The target is the Antitoxin SocA-like Panacea domain-containing protein from Cardiobacteriaceae.

Target sequence: MTYQVYKAIDVADALVRLALADKKPLTNLKVQKLTYLVYGCWLGFTNFQMFQDRVEAWKYGPVIPVLYNQLARYGANFIQEPILEKNPIPKDSEEYQLIHDIYNEFKDLKAWQLVYLTHQKGSPWHQTHTPETKGSIISPDLVRDYYKNLLSDPHD

Starting binder: MSDSDKGESLIEKRRRIIKALLKMVKEFREEFKGEFPKLDNFEDDDGDFSDETLDKILKLIEKLLE

Predicted structure:
């Protein structure tokens, strides 16, 4: 099975469009965390990277720096318009279905719950972040192994 | 035991991984009731948090995760 490779901004734009349709716009912080969760889940159950933009371990969790810079113009405000003129991810794709499900299940979480989720012991961020390294690259192998391991625990 | 997820559809895998993530967030509330009300005081209805607010949130989360 082969999958299309996208950009982090493509995933972020799909999330923003879902939020706008709900009339519940997202902030930059939430877009960053949701985009990372989509990336991590996809990598965990397919072994493929949905995008190849690097993920770094920042103080407040995983960040995709190219996406962070692309969204910097919104500051701390809600993103109230689509980021892209057209979204390249087909709505009938498995990628879009994951984006849709992550959005719907996590949209009402508070920002601290998203930060908490990414800071868990053993998480890719936790394994990568050290006082000696600032913005270290979070290995896709760490992300894949962590999210794949969540599938190995069938207990709810 | 966990081998029962072999041969699962992508839909089933997607559902299980999301459920595991949500469980991590929800279950810790019961163990740390004294700390969770402090975290709930941080509202994000008006936009992203300031760096100072994020630092406070991070410190509380680190206490919950030790």
């Amino acid at each position: 099975m082969t999958y299309q490779v996208y950009k982090a901004i493509d995933v972020a734009d799909a999330l923003v469009r879902l939020a706008l349709a709900d009339k519940k716009p997202l902030t930059n912080l939430k877009v960053q965390k949701l985009t990372y969760l989509v990336y991590g889940c996809w990598l965990g159950f397919t072994n493929f990277q949905m995008f190849q933009d690097r993920v770094e371990a920042w103080k407040y969790g995983p960040v995709i720096p190219v996406l962070y810079n692309q969204l910097a113009r919104y500051g701390a405000n809600f993103i109230q318009e689509p980021i892209l003129e057209k979204n390249p991810i087909p709505k009938d794709s498995e990628e879009y279905q994951l984006i849709h499900d992550i959005y719907n299940e996590f949209k009402d979480l508070k920002a601290w719950q998203l930060v908490y989720l990414t800071h868990q012991k053993g998480s890719p961020w936790h394994q990568t972040h050290t006082p000696e390294t600032k913005g270290s690259i979070i290995s896709p192998d760490l992300v894949r192994d962590y999210y794949k391991n969540l599938l190995s625990d069938p207990h709810d | 035991m966990s081998d029962s997820d072999k041969g699962e559809s992508l839909i089933e895998k997607r559902r299980r991984i999301i459920k595991a993530l949500l469980k991590m967030v929800k279950e810790f509330r019961e163990e740390f009731k004294g700390e969770f009300p402090k975290l709930d005081n941080f509202e994000d209805d008006d936009g992203d948090f300031s760096d100072e607010t994020l630092d406070k949130i991070l410190k509380l989360i680190e206490k919950l995760l030790e």

All structures and outcomes here are computed predictions about the binding interface, not measurements.

## Mutant 1

With the starting binder as the baseline, what does Asp5Glu + Lys23His do to binding?

Result: No predicted effect, so the baseline stays. Binder position 5, in a loop, makes no lasting contact either way. In helix 1, Lys23 hydrogen-bonds to the backbone of target Asp156, whereas His23 rests against target His155, apparently an even trade.

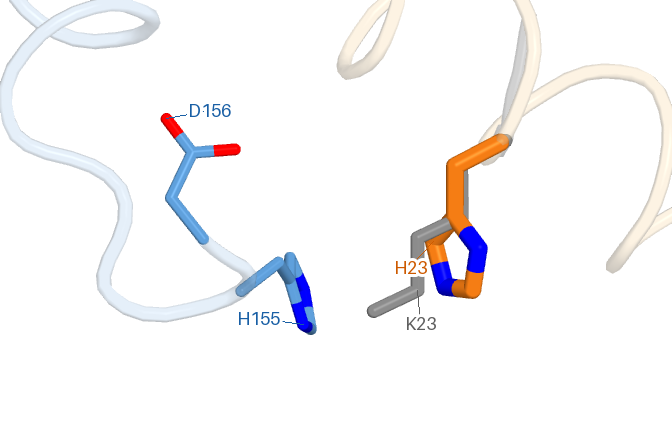
Lys23His near target His155 and Asp156, with the old side chain gray, the new one orange and target residues blue. The close-ups each come from a single predicted structure, whose polar contacts are dashed; a bond that most other predictions lack is treated as absent in the text.

## Mutant 2

Should Met24Ile bind worse than the baseline?

Result: No, it is predicted to bind better and becomes the baseline. This helix 1 residue keeps target Leu117 and Gln120 but lets go of Leu150, while binder Glu43 gains a salt bridge to target Lys110. The compact, less flexible isoleucine may fit more neatly.

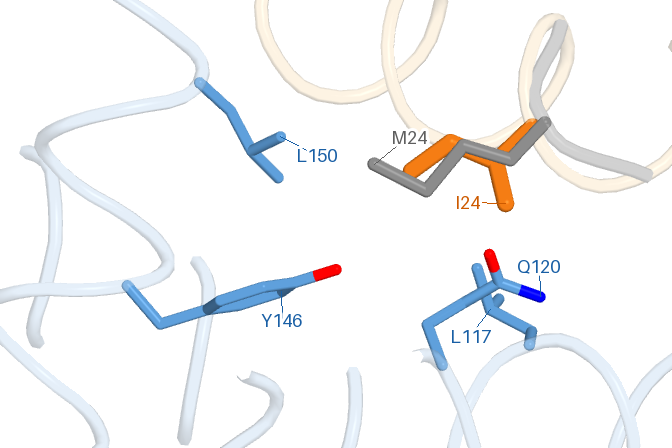
Met24Ile with target Leu117, Gln120, Tyr146 and Leu150.

## Mutant 3

Is Phe36Ile enhancing, neutral or detrimental for affinity?

Result: Enhancing, by prediction, and it is carried forward. Both side chains lie against target Trp112 from helix 2, so an aromatic ring seems unnecessary here. The contacts do not explain the gain.

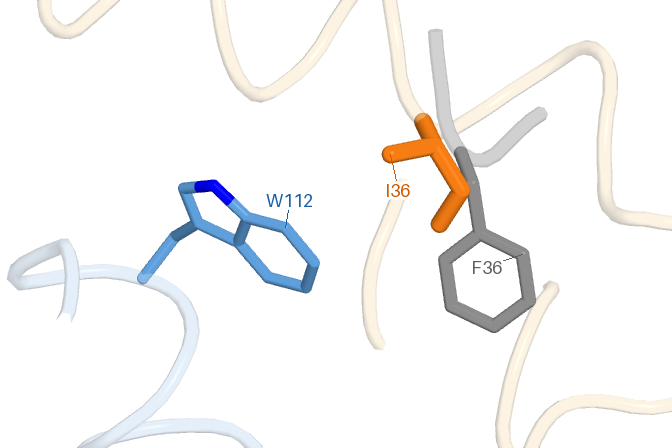
Phe36Ile beside target Trp112.

## Mutant 4

How does Ser2His + Lys23Arg + Leu54Met affect binding?

Result: It improves predicted binding, and all three edits join the baseline. Binder loop position 2 stays off the target. Lys23 only grazes target Asp156, whereas Arg23 forms a salt bridge with Asp153. In helix 3, Met54 meets target Tyr60 as leucine does. The new charge pair may help, but no edit can be credited alone.

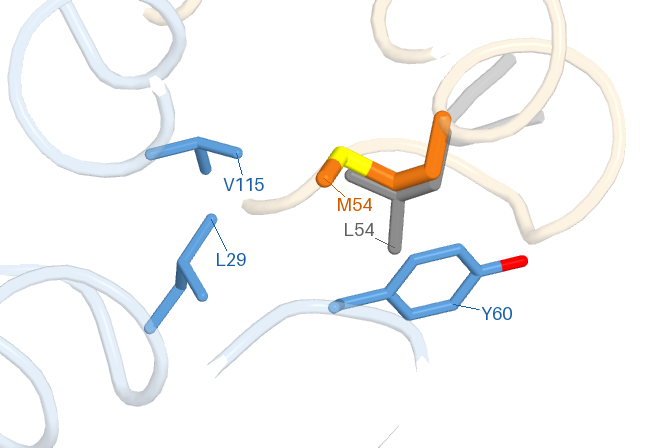
Leu54Met with target Leu29, Tyr60 and Val115.

## Mutant 5

Would Arg16Tyr weaken binding relative to the baseline?

Result: No, predicted binding is about the same, and the edit is set aside. From helix 1, arginine touches target Leu151 and hydrogen-bonds to its backbone. Tyrosine shifts that bond to the Asp153 backbone and also reaches His155, with no evident net benefit.

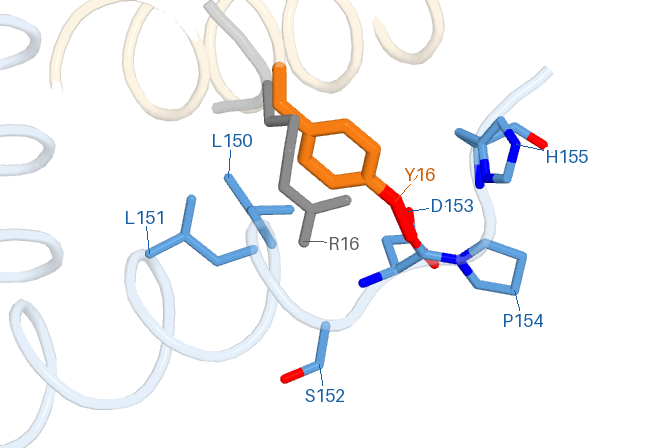
Arg16Tyr along target residues Leu150 to His155.

## Mutant 6

Does Asp5Asn enhance affinity, harm it or leave it unchanged?

Result: It is neutral in the prediction, so the baseline stands. Removing this loop's negative charge brings only a glancing contact with target Leu151.

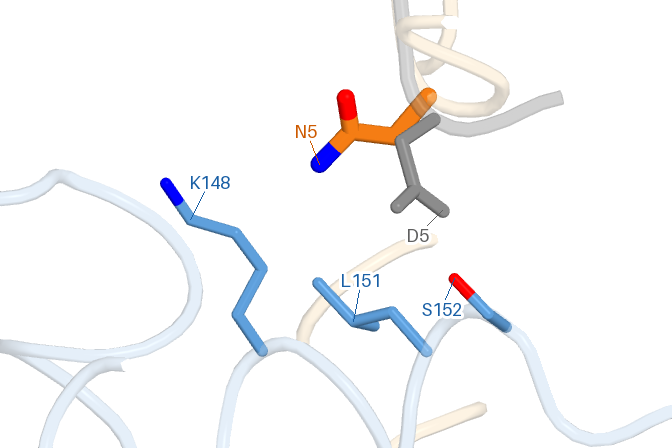
Asp5Asn near target Lys148, Leu151 and Ser152.

## Mutant 7

What does Phe49Ile + Asp55Glu + Ile61Thr do to binding?

Result: It greatly impairs predicted binding and is dropped. Loop residue Phe49 just brushes target Ala111, while Ile49 meets both Ala111 and Trp112. In helix 3, Glu55 keeps the salt bridge to target Lys59 but loses the hydrogen bond to Tyr60. The smaller, polar Thr61 retains target Tyr116 but gives up Trp112 and Val115. Binder Asp44 also loses its salt bridge to target Lys30. Any of these losses could contribute.

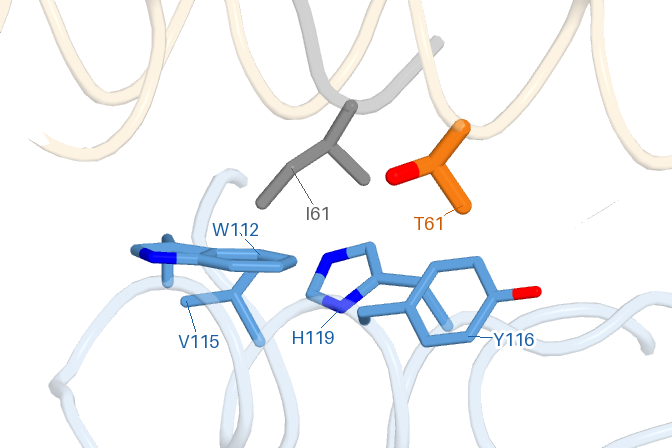
Ile61Thr with target Trp112, Val115, Tyr116 and His119.

## Mutant 8

Should Met54Phe bind less well than the baseline?

Result: Yes, it is expected to bind worse and is not kept. The ring still meets target Tyr60, but binder Asp48 loses its hydrogen bonds to target Thr27, Leu29 and Ala76. A rigid ring may displace that loop where leucine and methionine do not.

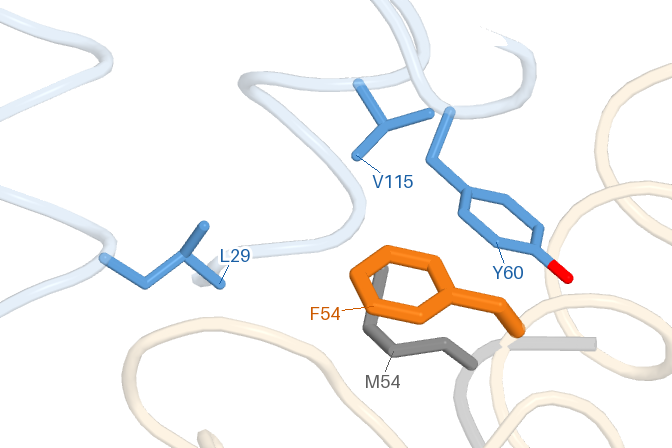
Met54Phe with target Leu29, Tyr60 and Val115.

## Mutant 9

Is Leu10Tyr + Ile24Trp enhancing, neutral or detrimental?

Result: Strongly detrimental to predicted affinity, so neither edit stays. Both helix 1 residues keep their partners and add more: Tyr10 reaches target Trp42 and hydrogen-bonds to the Glu94 backbone, and Trp24 reaches target Tyr146 and Leu150. However, binder Arg14 and Arg23 lose salt bridges to target Glu94 and Asp153. The extra bulk may disturb how the helix sits.

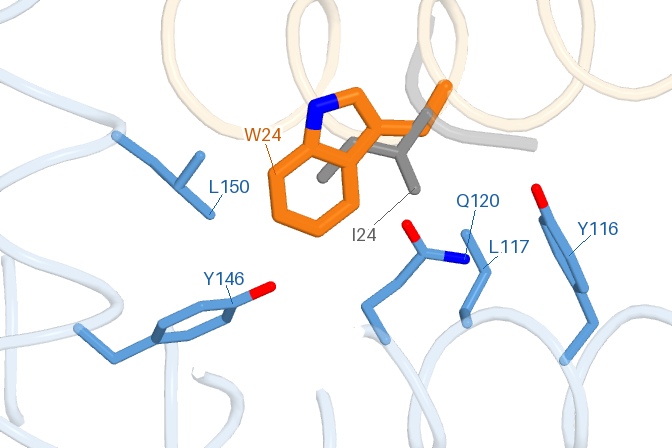
Ile24Trp with target Tyr116, Leu117, Gln120, Tyr146 and Leu150.

## Mutant 10

How does Leu22Ile affect binding?

Result: The prediction shows no real effect, and leucine stays. Both lie against target Glu105 and Phe106 from helix 1, and their matching size and hydrophobicity probably make them interchangeable.

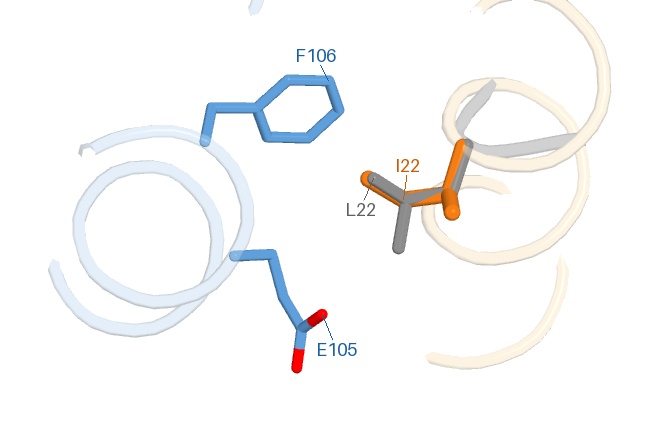
Leu22Ile beside target Glu105 and Phe106.

## Mutant 11

Would Asp5Leu bind worse than the baseline?

Result: No, it is predicted to bind about equally well and is not adopted. Like aspartate, leucine finds no lasting partner from this loop, which seems to lie outside the interface.

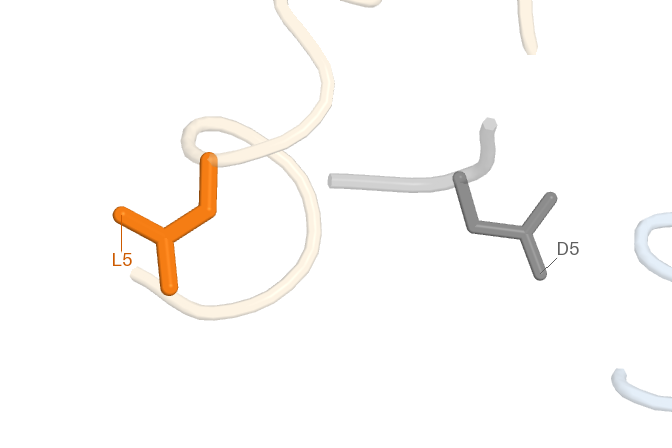
Asp5Leu, with the old binder overlaid on the new pose and no target residue near enough to draw.

## Mutant 12

Does Arg16Tyr + Phe32Leu raise affinity, lower it or neither?

Result: It raises predicted affinity, and both edits enter the baseline. Tyr16 again meets target Leu151 and His155 and bonds to the Asp153 backbone, while binder Arg23 loses its salt bridge to Asp153. Position 32, in helix 2, has no stable target contact before or after. Since Arg16Tyr alone is neutral, the gain likely comes from Leu32 or the pairing, perhaps through the binder's internal packing.

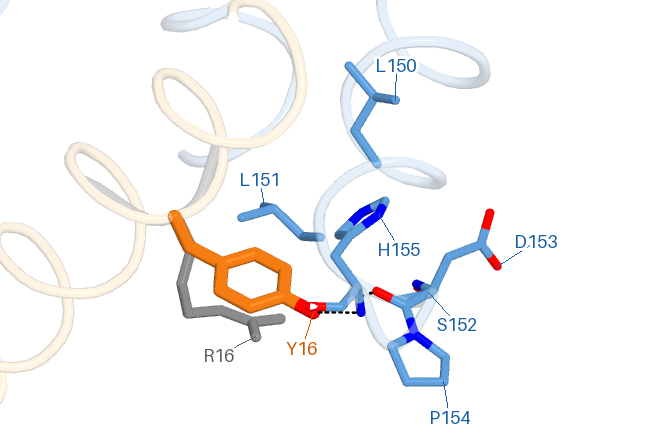
Arg16Tyr along target residues Leu150 to His155.

## Mutant 13

What does Leu22His + Phe28Tyr + Ile61Met do to binding?

Result: It sharply impairs predicted binding, and the baseline stands. His22 keeps target Glu105 but loses Phe106. Loop residue Phe28 lies against target Trp112 and Tyr116, whereas Tyr28 only skims Tyr116. Met61 preserves isoleucine's contacts. The added polarity at 22 and 28 is a plausible cause, though neither edit is tested alone.

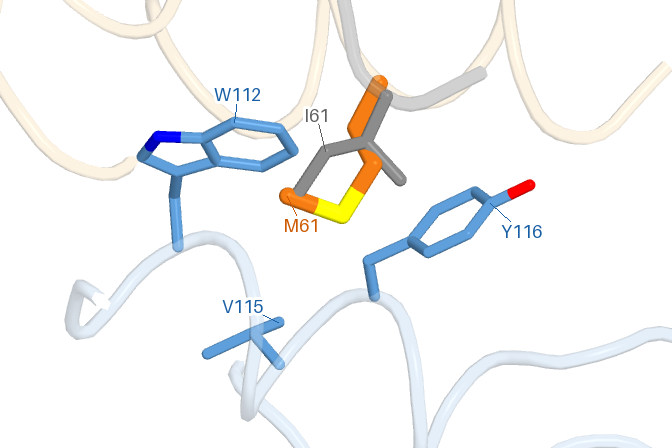
Ile61Met with target Trp112, Val115 and Tyr116.

## Mutant 14

Should Asp48Glu bind worse than the baseline?

Result: Yes, predicted binding is worse, so aspartate stays. From its loop, Asp48 hydrogen-bonds to target Thr27 and the backbones of Leu29 and Ala76. Glutamate loses all this and merely grazes target Tyr68. The charge is unchanged, so the added length probably spoils the geometry.

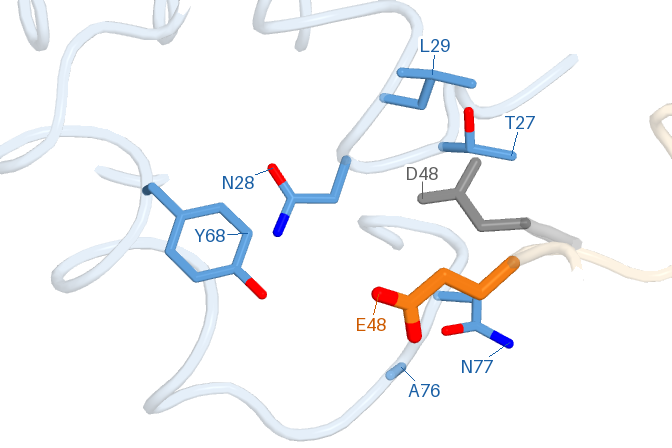
Asp48Glu with target Thr27, Asn28, Leu29, Tyr68 and Ala76.

## Mutant 15

Is Asp51Pro enhancing, neutral or detrimental for affinity?

Result: Highly detrimental in the model, and it is discarded. In helix 3, the backbone of Asp51 hydrogen-bonds to target Tyr60, which proline hardly contacts. Binder Glu43 and Asp44 also lose salt bridges to target Lys110 and Lys30. Proline lacks a backbone NH and constrains the chain, which may unsettle the preceding loop.

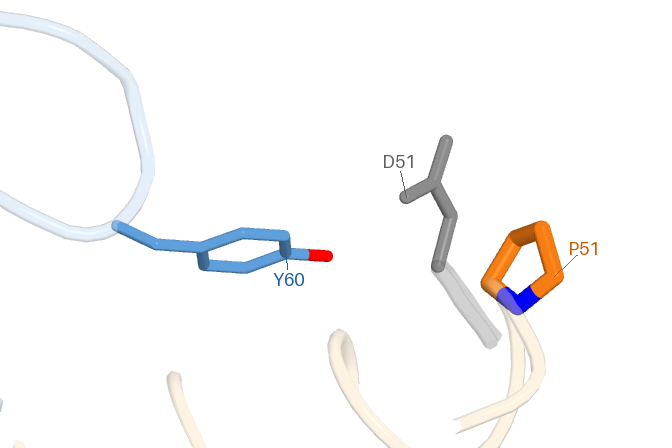
Asp51Pro beside target Tyr60.

## Mutant 16

How does Leu22Arg affect binding?

Result: It severely impairs predicted binding and is not kept. Arginine forms a salt bridge with target Glu105 and still touches Phe106, but binder Leu21 loses target Tyr147. Given that isoleucine is tolerated, this site seems to favor a compact hydrophobic group over a charge pair.

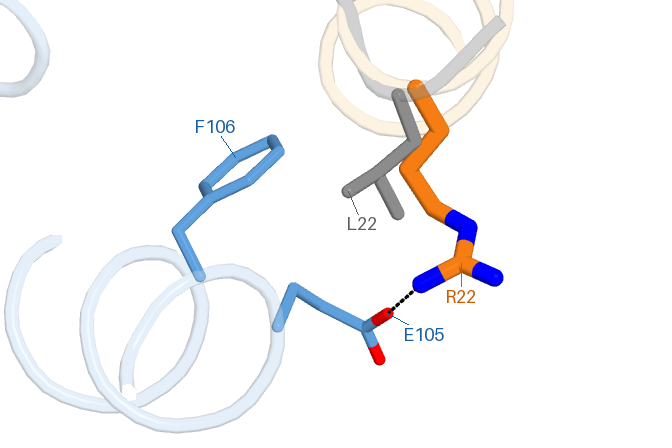
Leu22Arg beside target Glu105 and Phe106.

## Mutant 17

Would Arg29Asn bind less well than the baseline?

Result: Yes, it is predicted to bind far worse, so arginine stays. This loop arginine has no regular target partner, while asparagine hydrogen-bonds to target Gln113. Yet binder Ile36 and Asp40 lose target Trp112, suggesting that the edit repositions helix 2.

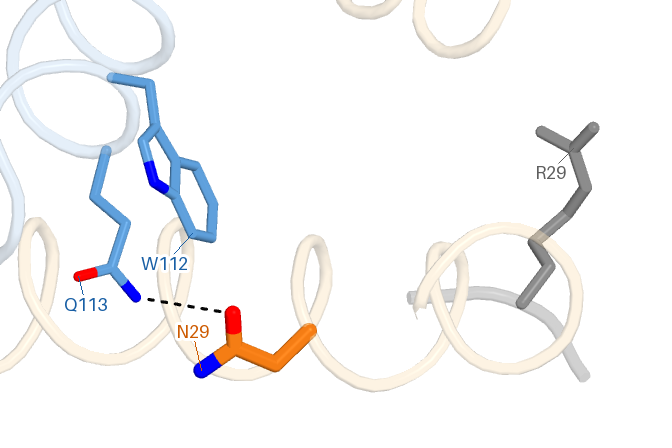
Arg29Asn near target Trp112 and Gln113, with the old binder overlaid on the new pose.

## Mutant 18

Does Ile57Gln enhance affinity, harm it or leave it unchanged?

Result: It does great harm to predicted affinity and is dropped. Isoleucine in helix 3 rests against target Trp112, but polar glutamine makes no lasting contact. The binder shifts, and its Asp44 and Asp48 lose bonds to target Lys30 and Thr27. This hydrophobic contact probably helps hold the pose.

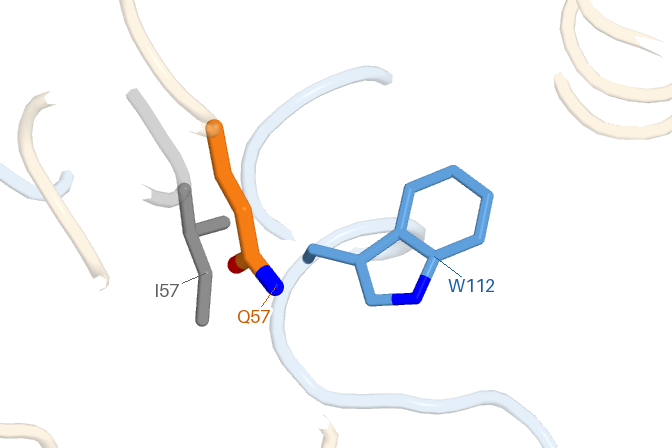
Ile57Gln beside target Trp112.

## Mutant 19

What does Arg23Glu do to binding?

Result: It greatly impairs predicted binding, and the baseline remains. Arginine touches target His155, whereas glutamate finds no partner, and the distant binder Asp44 loses target Lys30. Repulsion from target Asp153 and Asp156 is a plausible cause, consistent with lysine and histidine being tolerated.

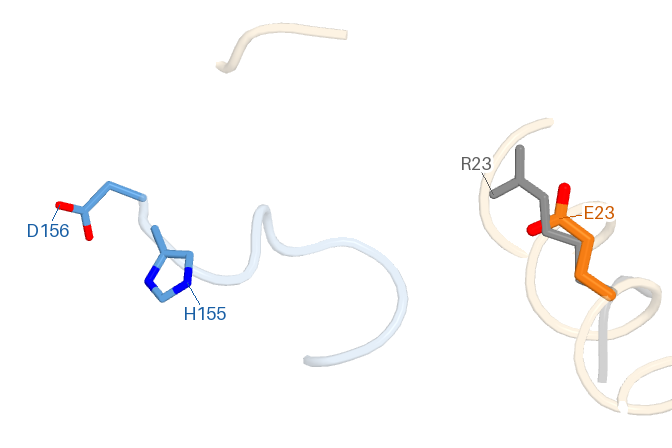
Arg23Glu near target His155 and Asp156.

## What the target wants

The best design is mutant 12, which carries Ser2His + Arg16Tyr + Lys23Arg + Met24Ile + Phe32Leu + Phe36Ile + Leu54Met. It is predicted to bind far better than the start, with a confidently modelled interface.

Final binder: MHDSDKGESLIEKRRYIIKALLRIVKEFREELKGEIPKLDNFEDDDGDFSDETMDKILKLIEKLLE

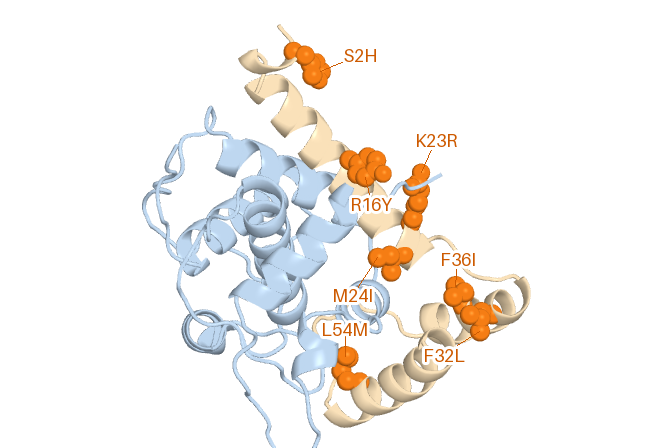
The final complex, with the target pale blue, the binder pale orange and the changed side chains as orange spheres.

The predictions favor a hydrophobic face on binder helix 1, where Ile17, Ile18 and Leu21 cover target Phe45, Phe106, Tyr147 and Leu150, flanked by a salt bridge from binder Arg14 to target Asp101. On the binder, they favor leucine or isoleucine at 22, isoleucine at 24 and no negative charge at 23.

Around target Trp112 and Tyr116, they favor nonpolar side chains, as at binder Phe28, Ile36, Ile57 and Ile61. Polar anchors complete the modelled interface: binder Glu43 and Asp44 pair with target Lys110 and Lys30, the short Asp48 fits beside target Thr27, and Asp51 and Asp55 bond to target Tyr60.

Binder position 5 tolerates varied side chains, but Arg29 is worth keeping despite its lack of direct contact. The predictions argue against proline at 51, phenylalanine at 54, large rings at 10 and 24 together, and polar replacements in the hydrophobic patches, even when an edit adds a new contact.